Biochemist: A phenylalanine sits among arginines at this site on the target, an HTH hxlR-type domain-containing protein.

The target sequence is: MADQPLAVRPCSVAAALEILGERWALLAIREMNYGVHRFARIAAYTGASRDILADRLRKLESAGVVERRQYSEHPPRYEYHLTDAGRDVLPVMQALREWGDRWAVDEPAVELRHDCGQPLRVDRTCHHCGGLATGESVHAVPRRRARP

The starting minibinder is: DERLELLEEMISFFKEAMKNKKYTKQDDFLFNYYTIAFDIKKAYEKGDLKKVRKIIEKYPEAYLEEARKLFDEDFVKKFEKMYEKLMKLFF

Predicted complex (target, then binder):
Amino acid sequence: MADQPLAVRPCSVAAALEILGERWALLAIREMNYGVHRFARIAAYTGASRDILADRLRKLESAGVVERRQYSEHPPRYEYHLTDAGRDVLPVMQALREWGDRWAVDEPAVELRHDCGQPLRVDRTCHHCGGLATGESVHAVPRRRARP
Amino acid sequence: DERLELLEEMISFFKEAMKNKKYTKQDDFLFNYYTIAFDIKKAYEKGDLKKVRKIIEKYPEAYLEEARKLFDEDFVKKFEKMYEKLMKLFF
């Protein structure tokens, strides 16, 4: 049996990183979630240089994560807003923030609270059985190829 | 391809202007017209010349008149030269 040549593993995380994995991309999405929609303000709050942020917004728009909305006609001017796909990034940023709070900073700058009044603590559970989704309880299984 | 070269020049011009600290108050203007230049290029690459011309006709007066109010003479002269080339190559 001849081994297959080594090749880059296909991965949905890798595909997501092609869209979201550059430094300012997720922070621009964060600002739009905060209601910041104009280019100069997004640049100011993220600290991104303007030419880099322009490239990030173009890529996010091309991938369908954000959309332009015109807010002025004379001259025409645009804001950036999250699409449904963009809003679906927010739980991913939540998980990234939790990891950053625990492992990347000495003191978190903010505390998130749930509407119940308590500090937010999120458990991920399996829809079918209610058990916690942990590294020990979740396993990757290759998908079977469809046949014509 | 003279048309594609002009469109790339326009995109580069606005991108370089966004790097220039003397134009920091013009961020929204520069980003807006950088985006317009990309819209033109995208339509051109798809072969949709009607859309290209529609975009160009929609923005030229707002583009030039606002630039004259916001930018120095050197910037405006370069804008006008690029606009003249754009009209010549697509109309």
């Amino acid at each position: 049996m001849a081994d297959q040549p080594l090749a880059v593993r296909p991965c949905s995380v890798a595909a997501a990183l092609e869209i979201l994995g550059e430094r300012w991309a997720l922070l621009a999405i964060r600002e739009m979630n905060y209601g910041v929609h104009r280019f100069a303000r997004i640049a100011a709050y993220t600290g991104a240089s303007r030419d880099i942020l322009a490239d990030r917004l173009r890529k996010l728009e091309s991938a369908g994560v954000v959309e332009r909305r015109q807010y002025s006609e004379h001259p025409p001017r645009y804001e950036y807003h999250l699409t449904d796909a963009g809003r679906d990034v927010l739980p991913v940023m939540q998980a990234l923030r939790e990891w950053g709070d625990r492992w990347a900073v000495d003191e978190p700058a903010v505390e998130l609270r749930h509407d119940c009044g308590q500090p937010l603590r999120v458990d991920r559970t399996c829809h079918h059985c209610g058990g916690l989704a942990t590294g020990e309880s979740v396993h990757a299984v290759p998908r079977r190829r469809a046949r014509p | 391809d003279e048309r594609l070269e002009l469109l790339e020049e326009m995109i580069s011009f606005f991108k370089e202007a966004m790097k220039n600290k003397k134009y920091t108050k013009q961020d929204d203007f520069l980003f807006n017209y950088y985006t317009i230049a990309f819209d033109i290029k995208k339509a051109y690459e798809k072969g949709d010349l009607k859309k290209v011309r529609k975009i160009i006709e929609k923005y030229p007066e707002a583009y030039l008149e606002e630039a004259r109010k916001l930018f120095d003479e050197d910037f405006v002269k370069k804008f006008e030269k690029m606009y003249e080339k754009l009209m010549k190559l697509f109309f």

The first trial changes binder Asp27 to Ala, Phe38 to Ala and Glu66 to Asp. On the target, Asp27 touches Phe39 and pairs with Arg50, Phe38 lies against Arg58, and Glu66 meets Pro75 and Arg77. What happens?

Structural biologist: All structures and binding effects here are computed, not measured. Predicted binding is greatly improved, making this the baseline, our best design so far. Ala27 gives up target Arg50, while binder Tyr34 and Asp39 gain target Arg58. Removing the ring may free that arginine, though no replacement can be credited alone.

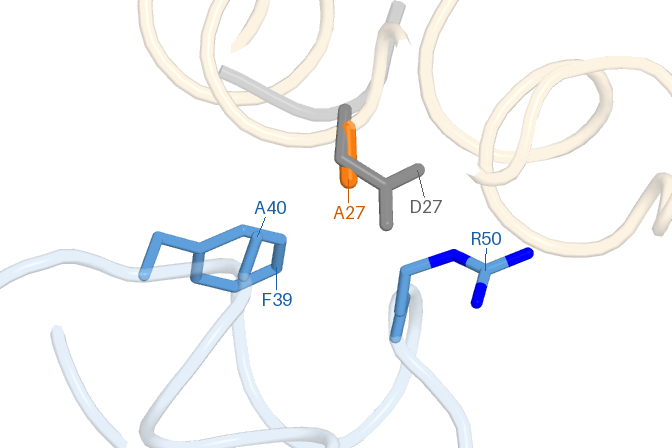
Asp27 to Ala, with the old side chain gray, the new one orange, and target Phe39, Ala40 and Arg50 blue. Each close-up shows one of several predicted models, with close polar atoms joined by dashes; some don't hold up in repeat predictions, and the text doesn't count them.

Biochemist: What about Asp28 to Arg and Asp66 to Trp? Asp28 hydrogen-bonds to the target backbone at Phe39 and Ala40; Asp66 pairs with target Arg77.

Structural biologist: That is predicted to be very damaging. No reliable complex emerges, perhaps because arginine cannot accept those backbone hydrogen bonds.

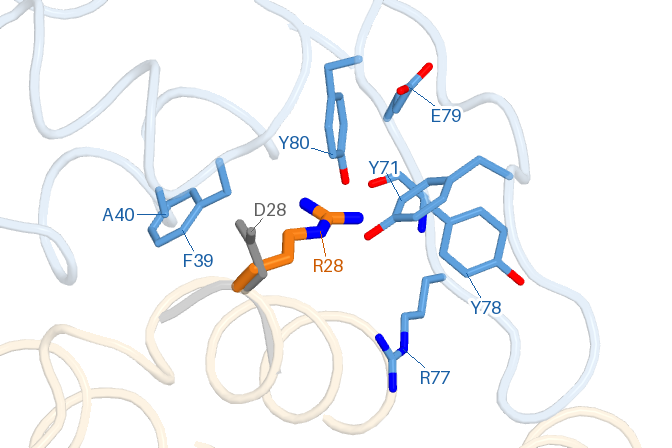
Asp28 to Arg, overlaid on the earlier pose near target Phe39 and Ala40.

Biochemist: And Thr24 to Ser, Thr35 to Ser and Ala38 to Arg? The originals contact target Arg50, Arg68 and Arg58, respectively.

Structural biologist: Predicted binding is reduced. The new arginine pairs with target Asp55 but approaches Arg58, which probably repels it. Ser24 also loses threonine's hydrogen bond.

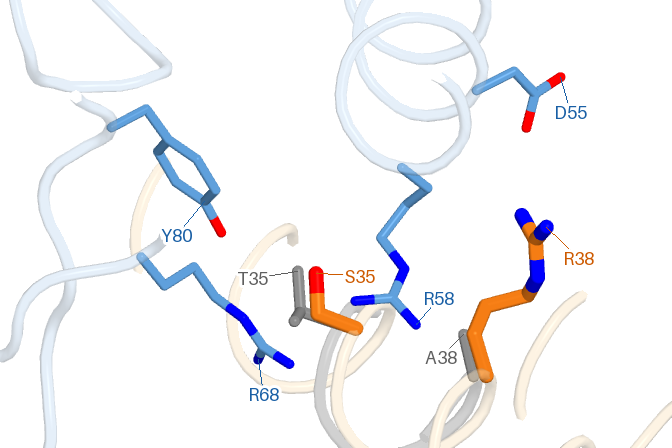
Thr35 to Ser and Ala38 to Arg, with target Asp55, Arg58 and Arg68.

Biochemist: Next come Asn20 to Glu, Thr35 to Ala and Asp39 to Trp. On the target, Asn20 grazes Arg50, Thr35 touches Arg68, and Asp39 bridges Arg58 and Arg68.

Structural biologist: Predicted binding falls sharply, leaving the binder's placement uncertain. Losing the acid between those arginines is a plausible cause.

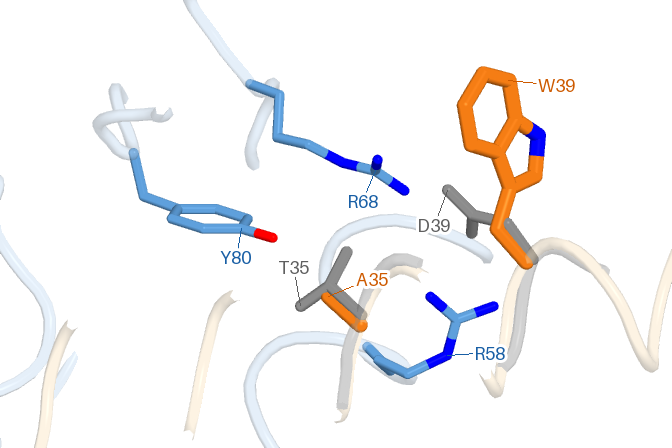
Thr35 to Ala and Asp39 to Trp, overlaid on the earlier pose near target Arg58 and Arg68.

Biochemist: How about Phe31 to Tyr and Asp66 to Leu? Phe31 nestles among target Phe39, Ala54, Leu57 and Tyr80; Asp66 pairs with target Arg77.

Structural biologist: Together they are predicted to be severely damaging, with no dependable docking. The largely nonpolar pocket may reject a hydroxyl, and leucine cannot form a salt bridge.

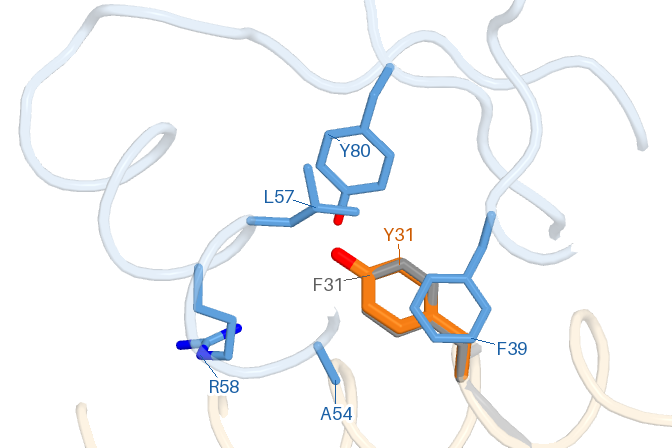
Phe31 to Tyr, overlaid on the earlier pose among target Phe39, Leu57 and Tyr80.

Biochemist: Take Asp28 to Leu and Tyr63 to Leu. Asp28 holds the target backbone; Tyr63 rests on target Pro75 and Pro76, hydrogen-bonding to the latter's backbone.

Structural biologist: Predicted binding is greatly reduced, and no convincing arrangement appears. Leucine side chains cannot hydrogen-bond, which likely matters.

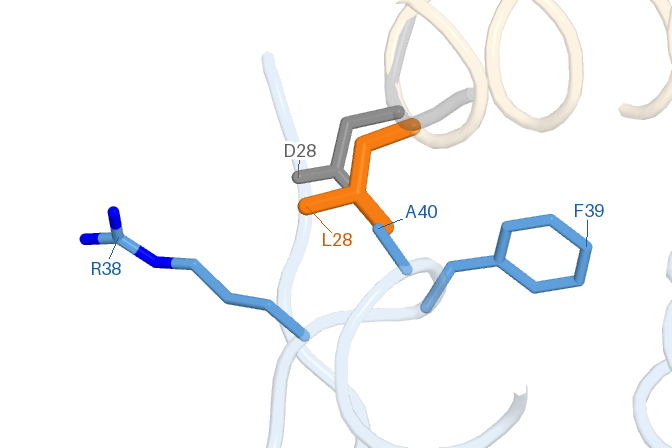
Asp28 to Leu, overlaid on the earlier pose beside target Phe39 and Ala40.

Biochemist: What of Phe31 to Lys in the pocket, with Asp39 to Gln between target Arg58 and Arg68?

Structural biologist: The predicted damage is large, and the geometry unresolved. Lysine would presumably bury a charge, while glutamine forfeits the salt bridges.

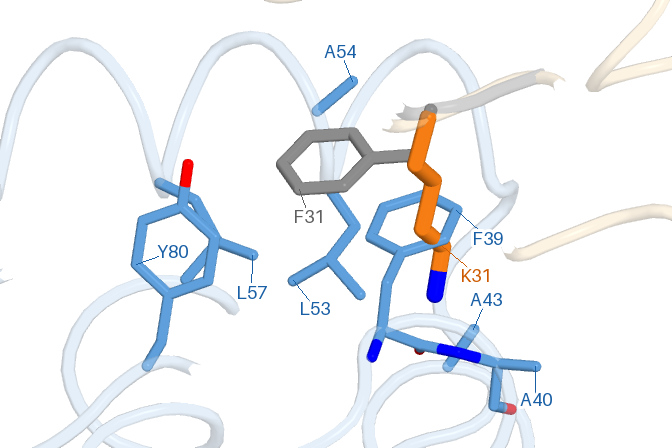
Phe31 to Lys, overlaid on the earlier pose among target Phe39, Ala54 and Leu57.

Biochemist: And Thr24 to Glu with Asn32 to Asp? The originals hydrogen-bond to target Arg50 and the Pro76 backbone, respectively.

Structural biologist: This is predicted to be advantageous, and both enter the baseline. Glu24 only brushes Arg50, but Asp32 forms a salt bridge with target Arg77, the likelier contribution.

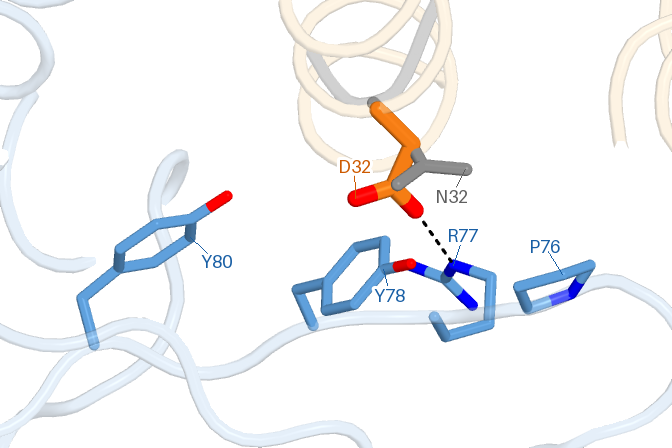
Asn32 to Asp, with target Pro76 and Arg77.

Biochemist: Now Glu24 to Asp, Asp28 to Asn and Phe31 to Tyr, at positions meeting the target's Arg50, backbone and pocket, respectively?

Structural biologist: Predicted binding drops steeply. Asp24 pairs with Arg50, and Asn28 and Tyr31 keep their partners, though binder Ala27 and Asp32 lose theirs. Contacts explain this only partly; the missing charge or added hydroxyl may be responsible.

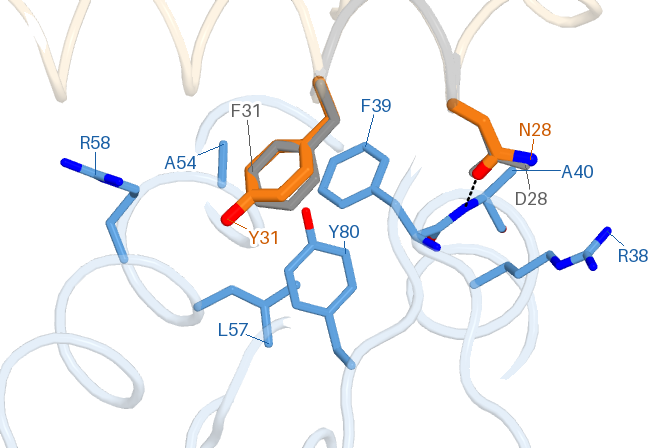
Phe31 to Tyr and Asp28 to Asn, with target Phe39, Ala40 and Leu57.

Biochemist: Consider Asp28 to Gln, Asp32 to Lys and Tyr63 to Leu. The originals hold the target's backbone, Arg77 and proline pair, respectively.

Structural biologist: They are predicted to be highly damaging, with no trustworthy placement. Lysine may repel Arg77, but the other replacements are suspects too.

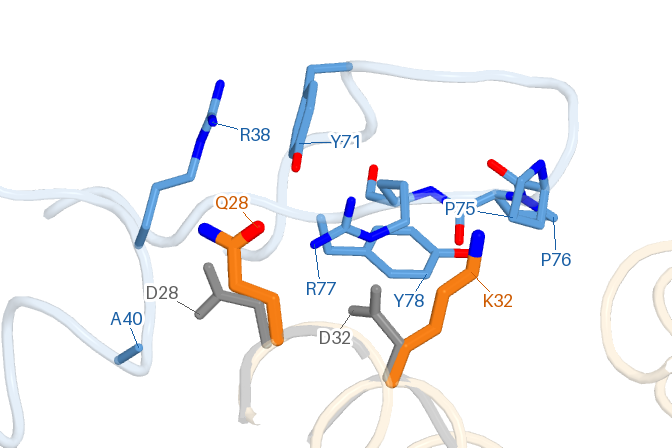
Asp32 to Lys and Asp28 to Gln, overlaid on the earlier pose near target Ala40 and Arg77.

Biochemist: What about Tyr59 to Asp and Ala62 to Asp? Tyr59 lies against target Pro76 and hydrogen-bonds to Tyr78; Ala62 touches target Pro75.

Structural biologist: Predicted binding is much reduced. Asp59 finds no lasting partner, and Asp62 merely skims target His74. Short acids probably suit this proline surface poorly.

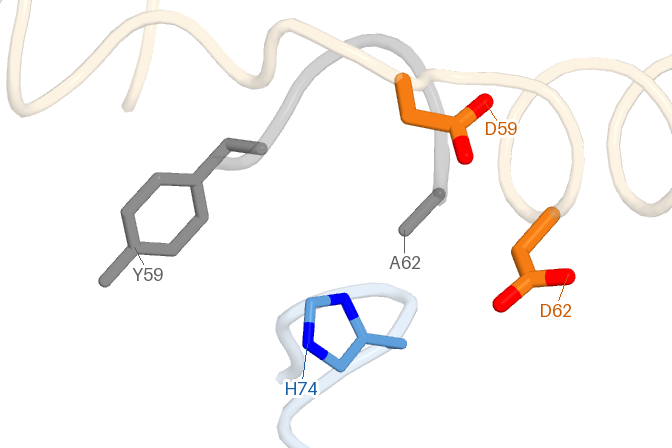
Tyr59 to Asp and Ala62 to Asp near target His74, with the old binder overlaid on the new pose.

Biochemist: And Glu24 to Gly, by target Arg50, with Tyr59 to Glu, on target Pro76 and Tyr78?

Structural biologist: A large loss of binding is predicted. Gly24 still grazes Arg50, but Glu59 makes no stable contact and binder Asp32 loses target Arg77. A longer acid apparently cannot replace the ring either.

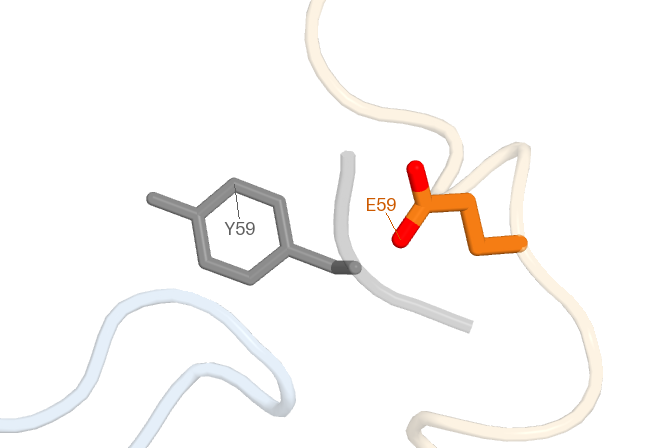
Tyr59 to Glu, with the old binder overlaid on the new pose.

Biochemist: How do Asp32 to Trp and Thr35 to Trp fare? Asp32 pairs with target Arg77; Thr35 lightly touches target Arg58, Arg68 and Tyr80.

Structural biologist: They are predicted to be tolerated, with binding about unchanged, so the baseline stays. Trp32 spreads over target Tyr71, Arg77 and Tyr78, while Trp35 extends to target Leu57 and Glu61. Added packing may just offset the lost salt bridge.

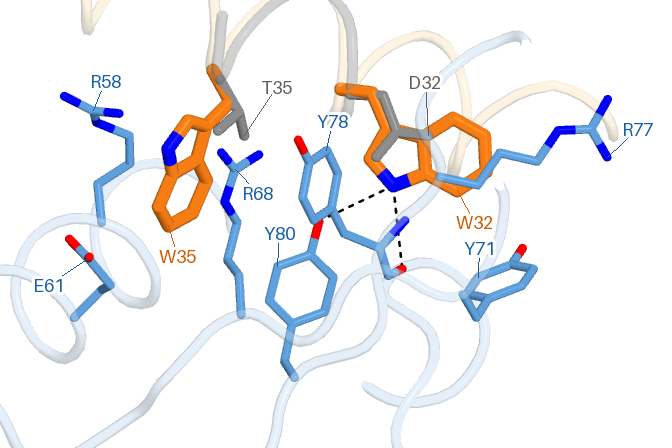
Asp32 to Trp and Thr35 to Trp, with target Glu61, Tyr71, Arg77 and Tyr80.

Biochemist: Then Phe31 to Val in the pocket, and Asp39 to Leu between target Arg58 and Arg68?

Structural biologist: That pair is predicted to be damaging. Val31 reaches only target Phe39, and Leu39 scarcely meets Arg68, suggesting costs from an underfilled pocket and missing salt bridges.

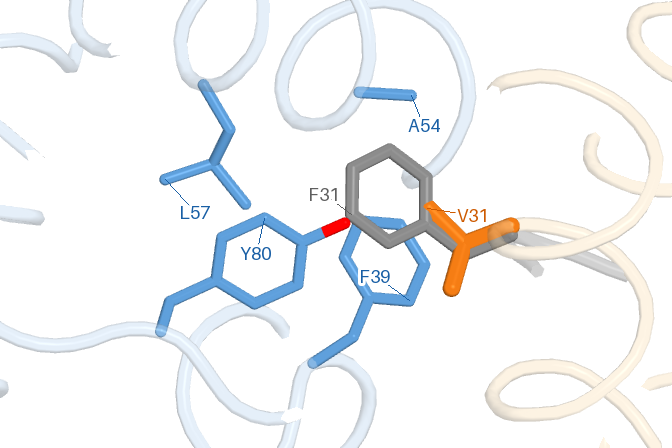
Phe31 to Val, with target Phe39, Ala54, Leu57 and Tyr80.

Biochemist: What of Lys15 to Tyr, Asp32 to Tyr and Tyr59 to Phe? On the target, Lys15 meets Asp51 and Asp55, Asp32 meets Arg77, and Tyr59 meets Pro76 and Tyr78.

Structural biologist: Predicted binding is strongly reduced. Tyr15 hydrogen-bonds to Asp55 and Tyr32 lies on Pro76 and Tyr78, but their predecessors' salt bridges are gone. Phe59 loses steady contact, suggesting the hydroxyl helps seat that ring.

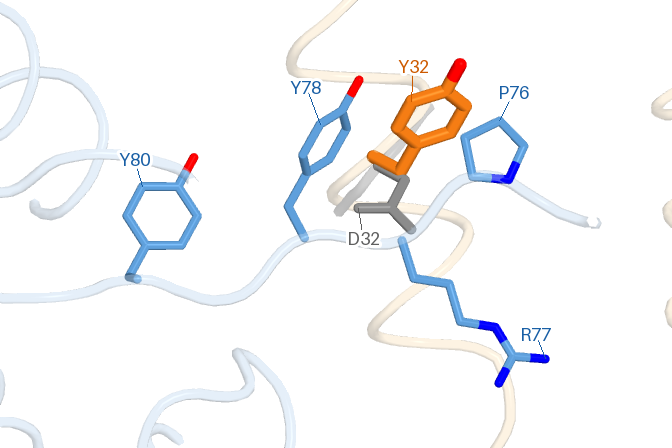
Asp32 to Tyr, with target Pro76, Arg77 and Tyr78.

Biochemist: And Asp28 to Phe with Asp66 to Tyr? Asp28 holds the target backbone, and Asp66 here touches target Pro75.

Structural biologist: Severe damage is predicted, without a credible complex. A bulky ring probably cannot substitute for that small hydrogen-bond acceptor.

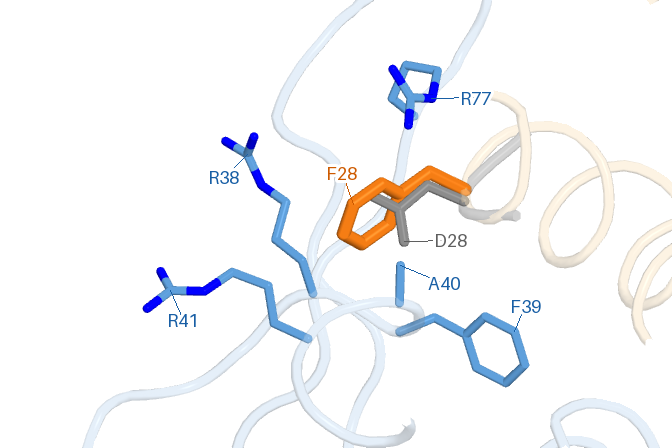
Asp28 to Phe, overlaid on the earlier pose near target Phe39 and Ala40.

Biochemist: How about Phe29 to Ala and Lys42 to Glu? Phe29 leans on target Arg77; Lys42 brushes target Arg58 and Ser62.

Structural biologist: Predicted binding is improved, and both join the baseline. Ala29 hardly reaches Arg77, which binder Asp66 pairs with again. Glu42 forms a salt bridge with Arg58, plausibly turning repulsion into attraction.

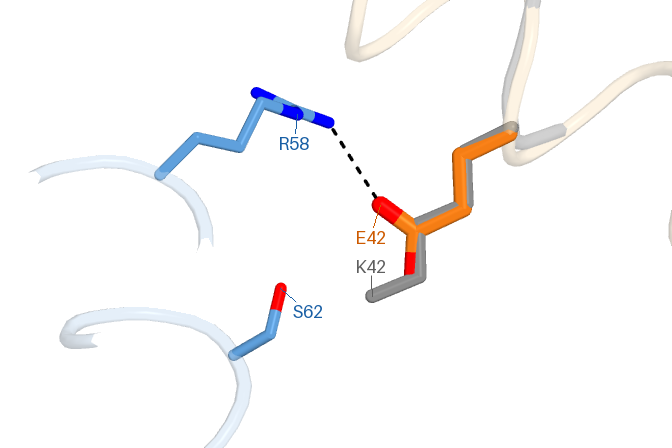
Lys42 to Glu, with target Arg58 and Ser62.

Biochemist: Which design is best overall?

Structural biologist: This one, carrying Glu24, Ala27, Ala29, Asp32, Ala38, Glu42 and Asp66, with predicted binding far above the start.

Its sequence is: DERLELLEEMISFFKEAMKNKKYEKQADALFDYYTIAADIKEAYEKGDLKKVRKIIEKYPEAYLEDARKLFDEDFVKKFEKMYEKLMKLFF

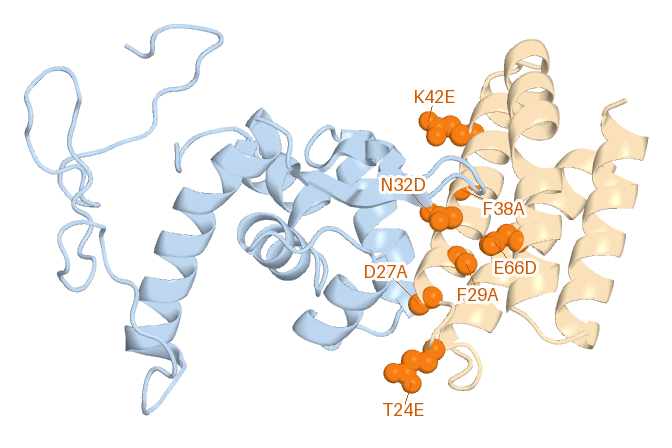
The final complex, with the target pale blue, the binder pale orange and side chains differing from the start as orange spheres.

Biochemist: So what does this target want?

Structural biologist: The predictions favor binder Phe31 in the pocket beside target Phe39, binder Asp28 on the neighboring backbone, and binder Tyr59 and Tyr63 against the target's proline loop. They also favor binder acids facing target arginines: Asp39 at Arg58 and Arg68, Glu42 at Arg58, and Asp32 and Asp66 at Arg77. Alanine suffices at binder positions 27, 29 and 38.

Because replacements come in groups, individual roles remain inferences. Still, the predictions argue against replacing Asp28 or either tyrosine, making Phe31 smaller or more polar, neutralizing Asp39, or placing positive charge beside the target's arginines.